Q: What chemical problem does this site pose? The target is a galectin from lampreys (Petromyzontidae).

Target sequence: MGSLEVPYELPVADGVNFGWCLTVRGAILDNPTGFTLNLRTADGNIALHLNPRFQDGDAGRVVVLNSLLGDSWGSEERPGEFPFAAGEPFEVRLRCCEDVFRVEVNDVIPLCDFRHRAEASSITSVHISGDVSLSAVETS

The starting design, a 65-residue minibinder: MEVLEVKWSVRFRKGDRIMWLINARDEDGRVVYILIIYDESTGELTVRVARKPRELREPIERFLQ

Predicted complex (target, then binder):
Amino acid sequence: MGSLEVPYELPVADGVNFGWCLTVRGAILDNPTGFTLNLRTADGNIALHLNPRFQDGDAGRVVVLNSLLGDSWGSEERPGEFPFAAGEPFEVRLRCCEDVFRVEVNDVIPLCDFRHRAEASSITSVHISGDVSLSAVETS
Amino acid sequence: MEVLEVKWSVRFRKGDRIMWLINARDEDGRVVYILIIYDESTGELTVRVARKPRELREPIERFLQ
Repeated sequence: MGSLEVPYELPVADGVNFGWCLTVRGAILDNPTGFTLNLRTADGNIALHLNPRFQDGDAGRVVVLNSLLGDSWGSEERPGEFPFAAGEPFEVRLRCCEDVFRVEVNDVIPLCDFRHRAEASSITSVHISGDVSLSAVETS
Repeated sequence: MEVLEVKWSVRFRKGDRIMWLINARDEDGRVVYILIIYDESTGELTVRVARKPRELREPIERFLQ
């Protein structure tokens, strides 16, 4: 099976509610700078921005999460662990819980919980870009 | 002897217990996952090795619980 085209967009027809789960599978390209997974709203804002960066200045490899609401970026969250490597496969799972999105990597790694900053029901699409190949983007 | 190539690692702490999960390659280039759990209060060290992350799910979930 061929890979999905990147950047990739998946419409979310009925919004995101408690119990919603996104699974993204793919591989990090060989010379990556980073990749981005956004849960976007209709007005072009971002309820949840997930951005693994392979070089963030002196900080090195870091996962950054944020939001873009009211045309302004919010406060960055940096969970500290970086379970990604160049050329390696990955799986990211986002699970919509009552108060947070639970972010899990590679089936077993609880990367972080991201508190809701916008109503999850306002999310209209998933957008993935950057230095990855994608084999699956699935919602349940 | 070839040294294992670490691809990534993560570390979690719960009280006196520390868990490392390491994704690496063995000397033959094959995937290996190494789970290390250390209890600072007892000095106990547990090491599990697997070829797939799901083989380590139960001890990881027990640690995070």

A: The binder must cover nonpolar side chains while accommodating the acidic ones beside them. The target's Pro83, Phe84, Val108, Ile109 and Pro110 offer a greasy surface, and its Glu81, Glu88 and Asp107 carry negative charge. The binder meets them with two strands and a helix. However plausible, the structures and binding effects discussed here are computed predictions, not measurements.

Q: Say whether R25M/L64A raises predicted binding over the starting design.

A: It doesn't; it lowers it sharply. The binder's Arg25, on strand 2, forms a salt bridge with the target's Glu88, and its helical Leu64 rests on the target's Pro110. Methionine has no charge and alanine little reach. No reliable pose emerges, and either loss could be responsible.

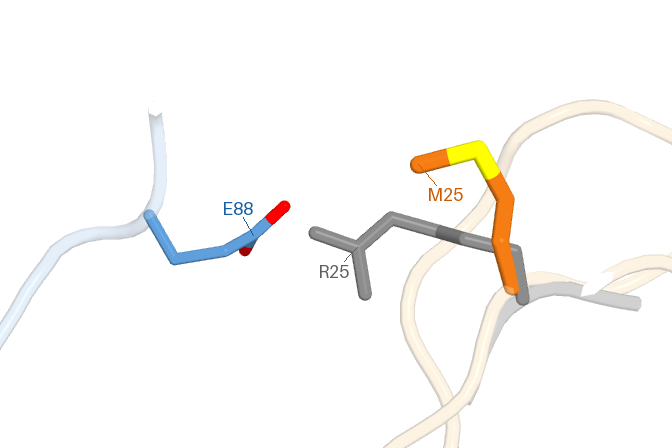
R25M, overlaid on the earlier pose beside the target's Glu88, with the old side chain gray, the new one orange and target residues blue. The close-ups each come from a single predicted structure, whose polar contacts are dashed; the text counts only contacts that most of the models share.

Q: Does F12I bring about stronger predicted binding?

A: No, it weakens greatly. On the binder's strand 1, Phe12 lies against the target's Ile109 and Pro110. With isoleucine the complex becomes uncertain, suggesting that a shorter, branched side chain cannot replace the broad ring.

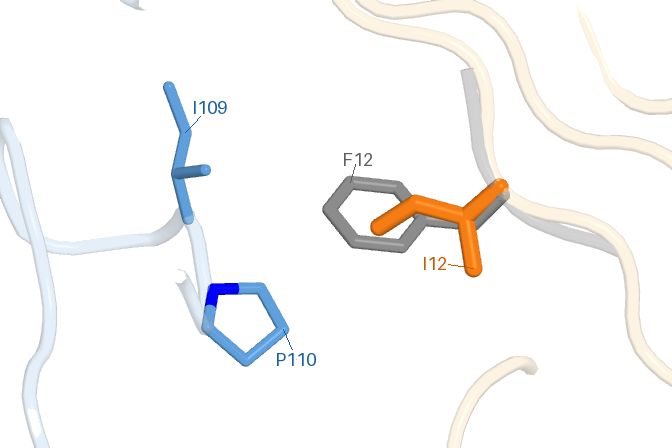
F12I with the target's Ile109 and Pro110.

Q: Briefly: K7R and predicted binding?

A: Impairs it severely. The binder's Lys7, on strand 1, lies along the target's Glu88 and pairs with its charge. Arginine is also positive, yet gives no dependable pose. Perhaps its larger, flat tip fits poorly here.

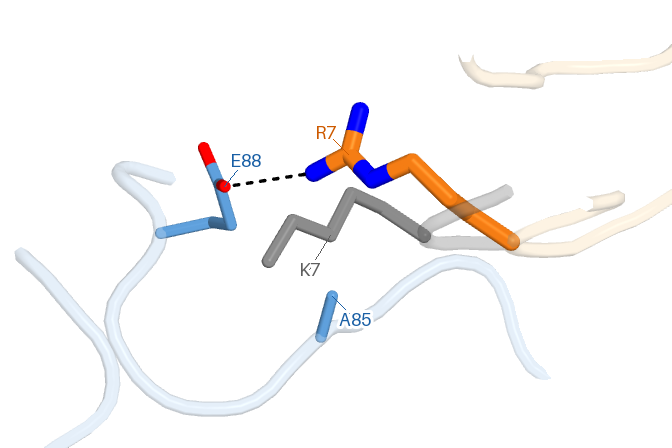
K7R near the target's Ala85 and Glu88.

Q: Statement: W8F/V31I would impair recognition of the target. True?

A: Not true; recognition is predicted to improve, and this becomes the working design. On the binder's strand 1, Phe8 covers the target's Pro83, Phe84 and Ile109, as Trp8 does. On strand 3, Val31 has no steady contact, whereas the longer Ile31 grazes the target's Pro89. The binder's Arg57 stops packing against the target's Val108. This design alone cannot show which substitution helps.

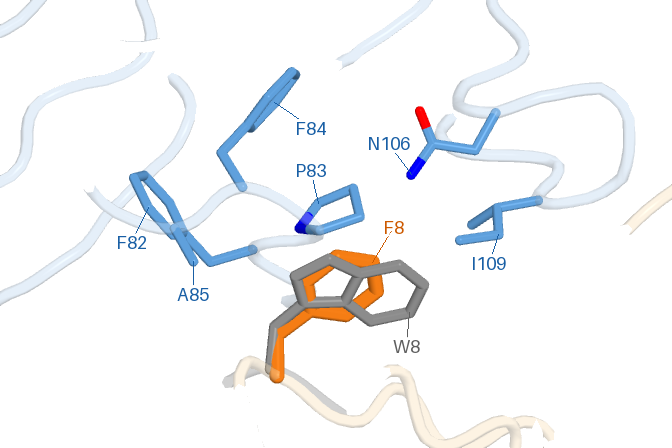
W8F among the target's Pro83, Phe84 and Ile109.

Q: Say whether K7Y raises predicted binding.

A: It doesn't; it falls far below that of the working design. Tyrosine puts a neutral ring where the binder's Lys7 pairs with the target's Glu88, and the model finds no convincing pose. Lost charge and added bulk may both matter.

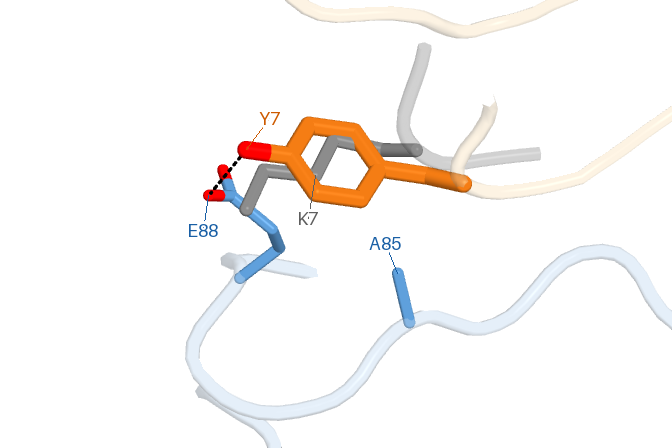
K7Y near the target's Ala85 and Glu88.

Q: Does K7T bring about stronger predicted binding?

A: No, it weakens greatly, again without a trustworthy pose. Threonine is small, so bulk alone cannot explain this position's sensitivity. It has neither the reach nor the charge that Lys7 offers the target's Glu88.

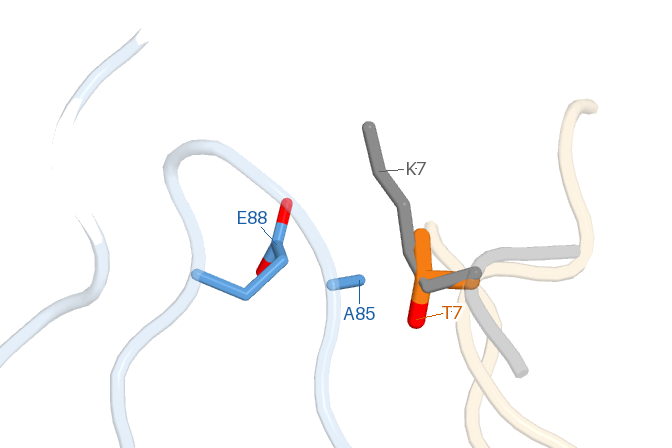
K7T, overlaid on the earlier pose near the target's Ala85 and Glu88.

Q: Briefly: F8W and predicted binding?

A: Improves it, and the working design takes Trp8 back. Both rings touch the target's Pro83, Phe84 and Ile109, but the larger one plausibly covers them better, and the binder's Arg57 regains its packing against Val108. Only V31I now separates this design from the start, so the earlier gain can be credited to Ile31.

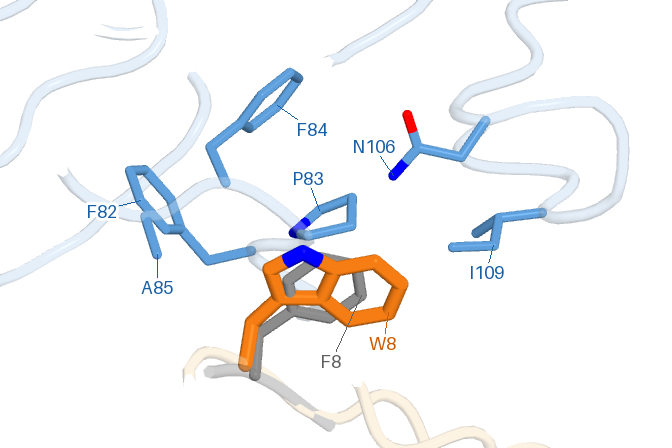
F8W among the target's Pro83, Phe84 and Ile109.

Q: Statement: P53Q would impair recognition of the target. True?

A: True, predicted recognition suffers badly. In the binder's helix, Pro53 sits against the target's Asn106 and Val108. Glutamine leaves the placement of the binder unresolved. Proline's compact nonpolar ring probably suits this spot, and may also help shape the helix.

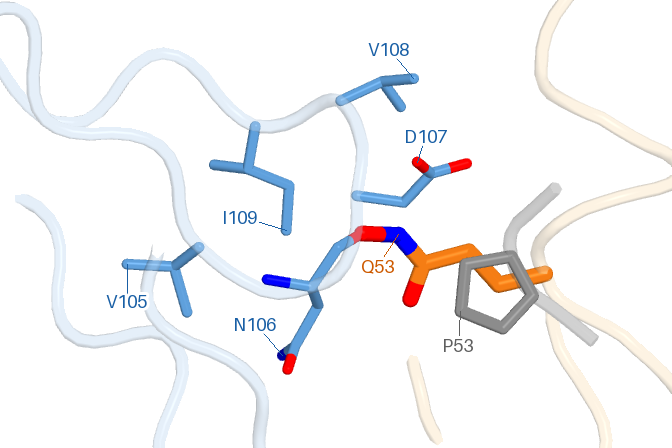
P53Q beside the target's Asn106, Asp107 and Val108.

Q: Say whether F12M/L64A raises predicted binding.

A: It doesn't; it lowers it steeply. The binder's Met12 keeps the target's Pro110 but loses Ile109, while Ala64 no longer holds Pro110. Elsewhere, the binder's Trp8 gains contact with Asn106 and its Arg57 slips off Val108. Thinner coverage of the nonpolar patch is a likely cause, though the blame cannot be divided between the substitutions.

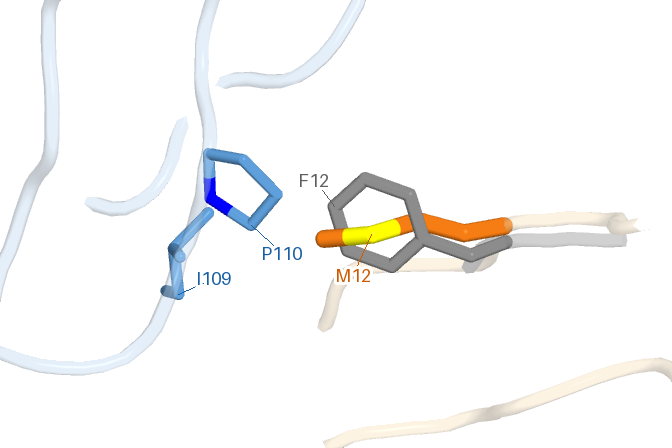
F12M with the target's Ile109 and Pro110.

Q: Does W8F/V10K bring about stronger predicted binding than that of the working design?

A: No, it weakens greatly, and no credible pose remains. The binder's Trp8 covers the target's Pro83, Phe84 and Ile109, and its strand neighbour Val10 touches Glu81, Pro83 and Ile109. Phe8 on its own is less favorable but preserves the complex, which casts suspicion on Lys10. Despite the nearby Glu81, burying a charge against proline and isoleucine is probably costly.

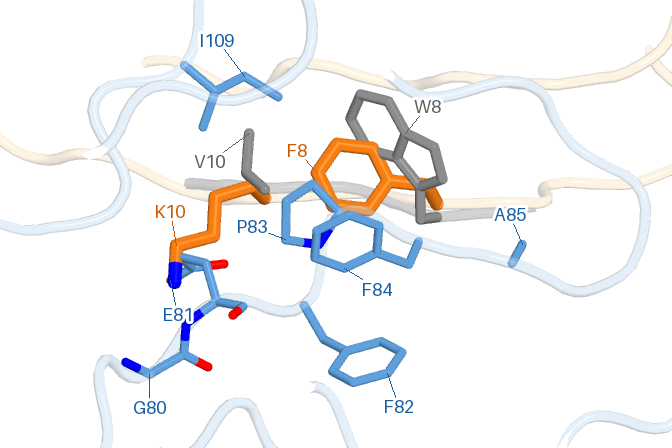
W8F/V10K, overlaid on the earlier pose near the target's Glu81, Pro83, Phe84 and Ile109.

Q: Briefly: R11H/R25K and predicted binding?

A: Impairs it. On the binder's strand 1, His11 keeps the backbone hydrogen bond that Arg11 makes to the target's Glu81, and Lys25 keeps the salt bridge to Glu88. Since both interactions survive, the contacts do not explain the decline.

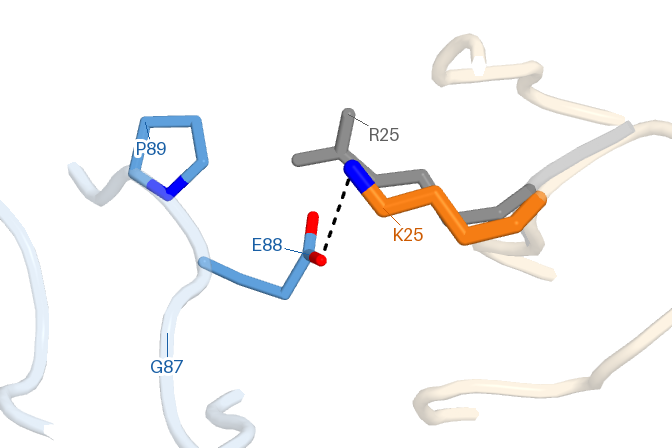
R25K near the target's Gly87, Glu88 and Pro89.

Q: Statement: N23M would impair recognition of the target. True?

A: Not true; predicted recognition improves, and Met23 joins the working design. On the binder's strand 2, Asn23 only brushes the target's Glu88, whereas methionine packs against it. Glutamate has a hydrocarbon stem as well as a charged tip, and a longer, flexible side chain may cover that stem while leaving the tip free for salt bridges.

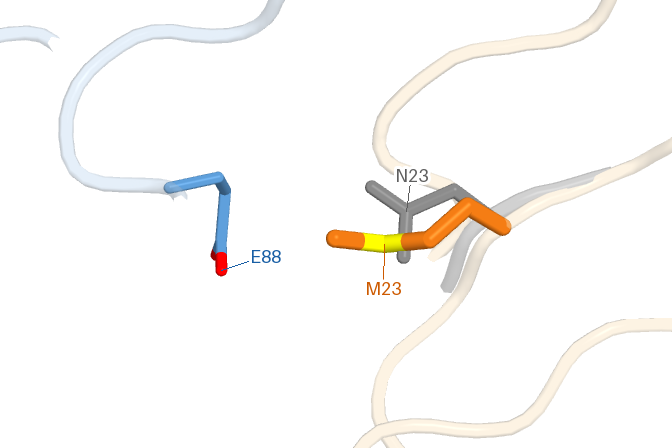
N23M beside the target's Glu88.

Q: Say whether K7I/L64W raises predicted binding.

A: It doesn't; it lowers it sharply. The binder's Ile7 still touches the target's Glu88 but cannot form a salt bridge. Trp64 lies on Pro110 as Leu64 does, and the binder's Ile31 loses the target's Pro89. The missing charge pair fits the other results at position 7, but tryptophan's own effect is not isolated.

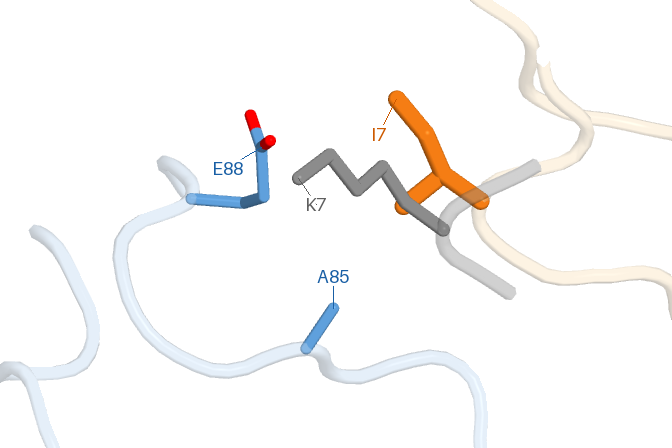
K7I near the target's Ala85 and Glu88.

Q: Does V3E bring about stronger predicted binding?

A: No; it roughly matches the working design, which keeps Val3. This binder loop position makes no steady contact with the target as either valine or glutamate, which probably explains its tolerance.

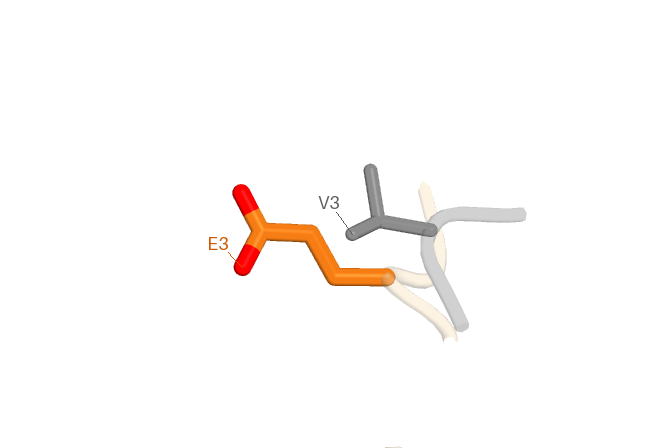
V3E, with no target residue close enough to be drawn.

Q: Briefly: K7N and predicted binding?

A: Impairs it severely. The binder's Asn7 hydrogen-bonds to the target's Glu88, but the packing and salt bridge of Lys7 are gone. A neutral hydrogen bond appears to be a poor substitute for them.

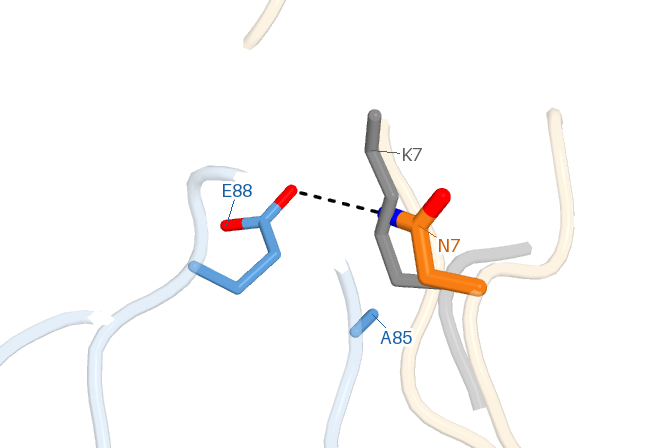
K7N near the target's Ala85 and Glu88.

Q: Statement: R25E/P53S would impair recognition of the target. True?

A: True, and the predicted loss is large. The binder's Glu25 puts a negative charge near the target's Glu88, where Arg25 forms a salt bridge. Ser53 keeps proline's contact with Val108 and adds a hydrogen bond to the backbone of the target's Asn106, while the binder's Ile31 loses Pro89. Repulsion is the natural suspect, although serine may contribute.

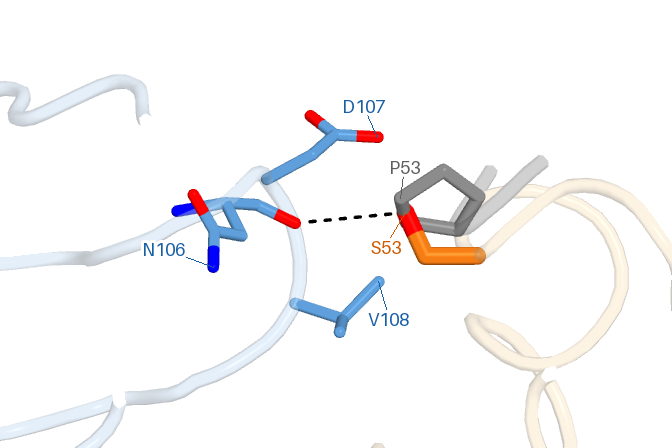
P53S beside the target's Asn106, Asp107 and Val108.

Q: Say whether R54F raises predicted binding.

A: It doesn't; predicted binding is about flat, and Arg54 stays. This residue of the binder's helix only skims the target's Asp107 and Val108, and phenylalanine skims Asp107 alone. The position seems too peripheral for either charge or ring to count for much.

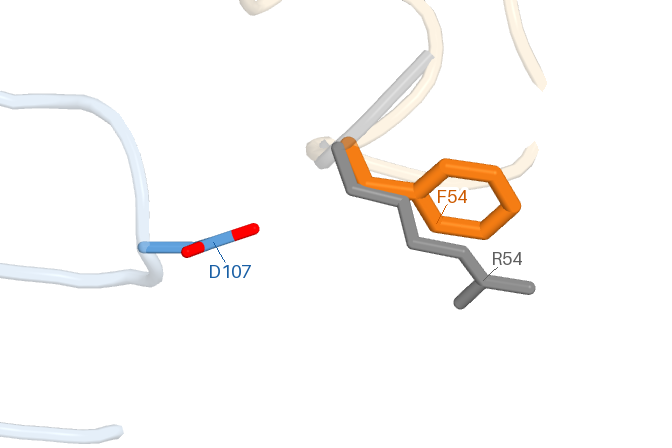
R54F near the target's Asp107.

Q: Which design comes out best overall?

A: The one carrying N23M/V31I, with Trp8 as in the starting sequence. It is predicted to bind far better than the start, and its modelled interface is confident.

Final sequence: MEVLEVKWSVRFRKGDRIMWLIMARDEDGRIVYILIIYDESTGELTVRVARKPRELREPIERFLQ

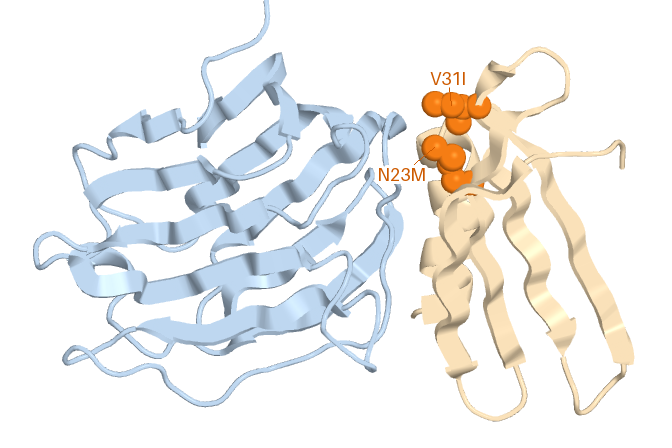
The whole final complex, with the target pale blue, the binder pale orange and the side chains that differ from the start as orange spheres.

Q: What does this target want from a binder?

A: The predictions favor a closely fitted nonpolar centre. The binder's Trp8 covers the target's Pro83, Phe84, Asn106 and Ile109, and does better than phenylalanine. Val10 and Leu21 also meet Ile109, and the ring of Phe12 spans Ile109 and Pro110. From the helix, Pro53 and Ile60 rest on Val108, and Leu64 on Pro110. Leu21 and Ile60 are never varied, and Leu64 only alongside other substitutions, so their preferences are less certain.

Around that centre, the predictions favor positive partners for the acidic residues. The binder's Lys7 and Arg25 pair with the target's Glu88, and its Arg57 with Asp107, while Arg11 makes a backbone hydrogen bond to Glu81. Position 7 appears to need lysine specifically, since even arginine fares badly. The gains come from longer nonpolar side chains at the rim, Met23 against Glu88 and Ile31 against Pro89.

They argue against replacing Lys7, giving up the ring at position 12 or putting glutamine at 53. More tentatively, they also disfavor a charge at position 10 and an acid facing the target's Glu88. The substitutions tried at binder positions 3 and 54 make little predicted difference.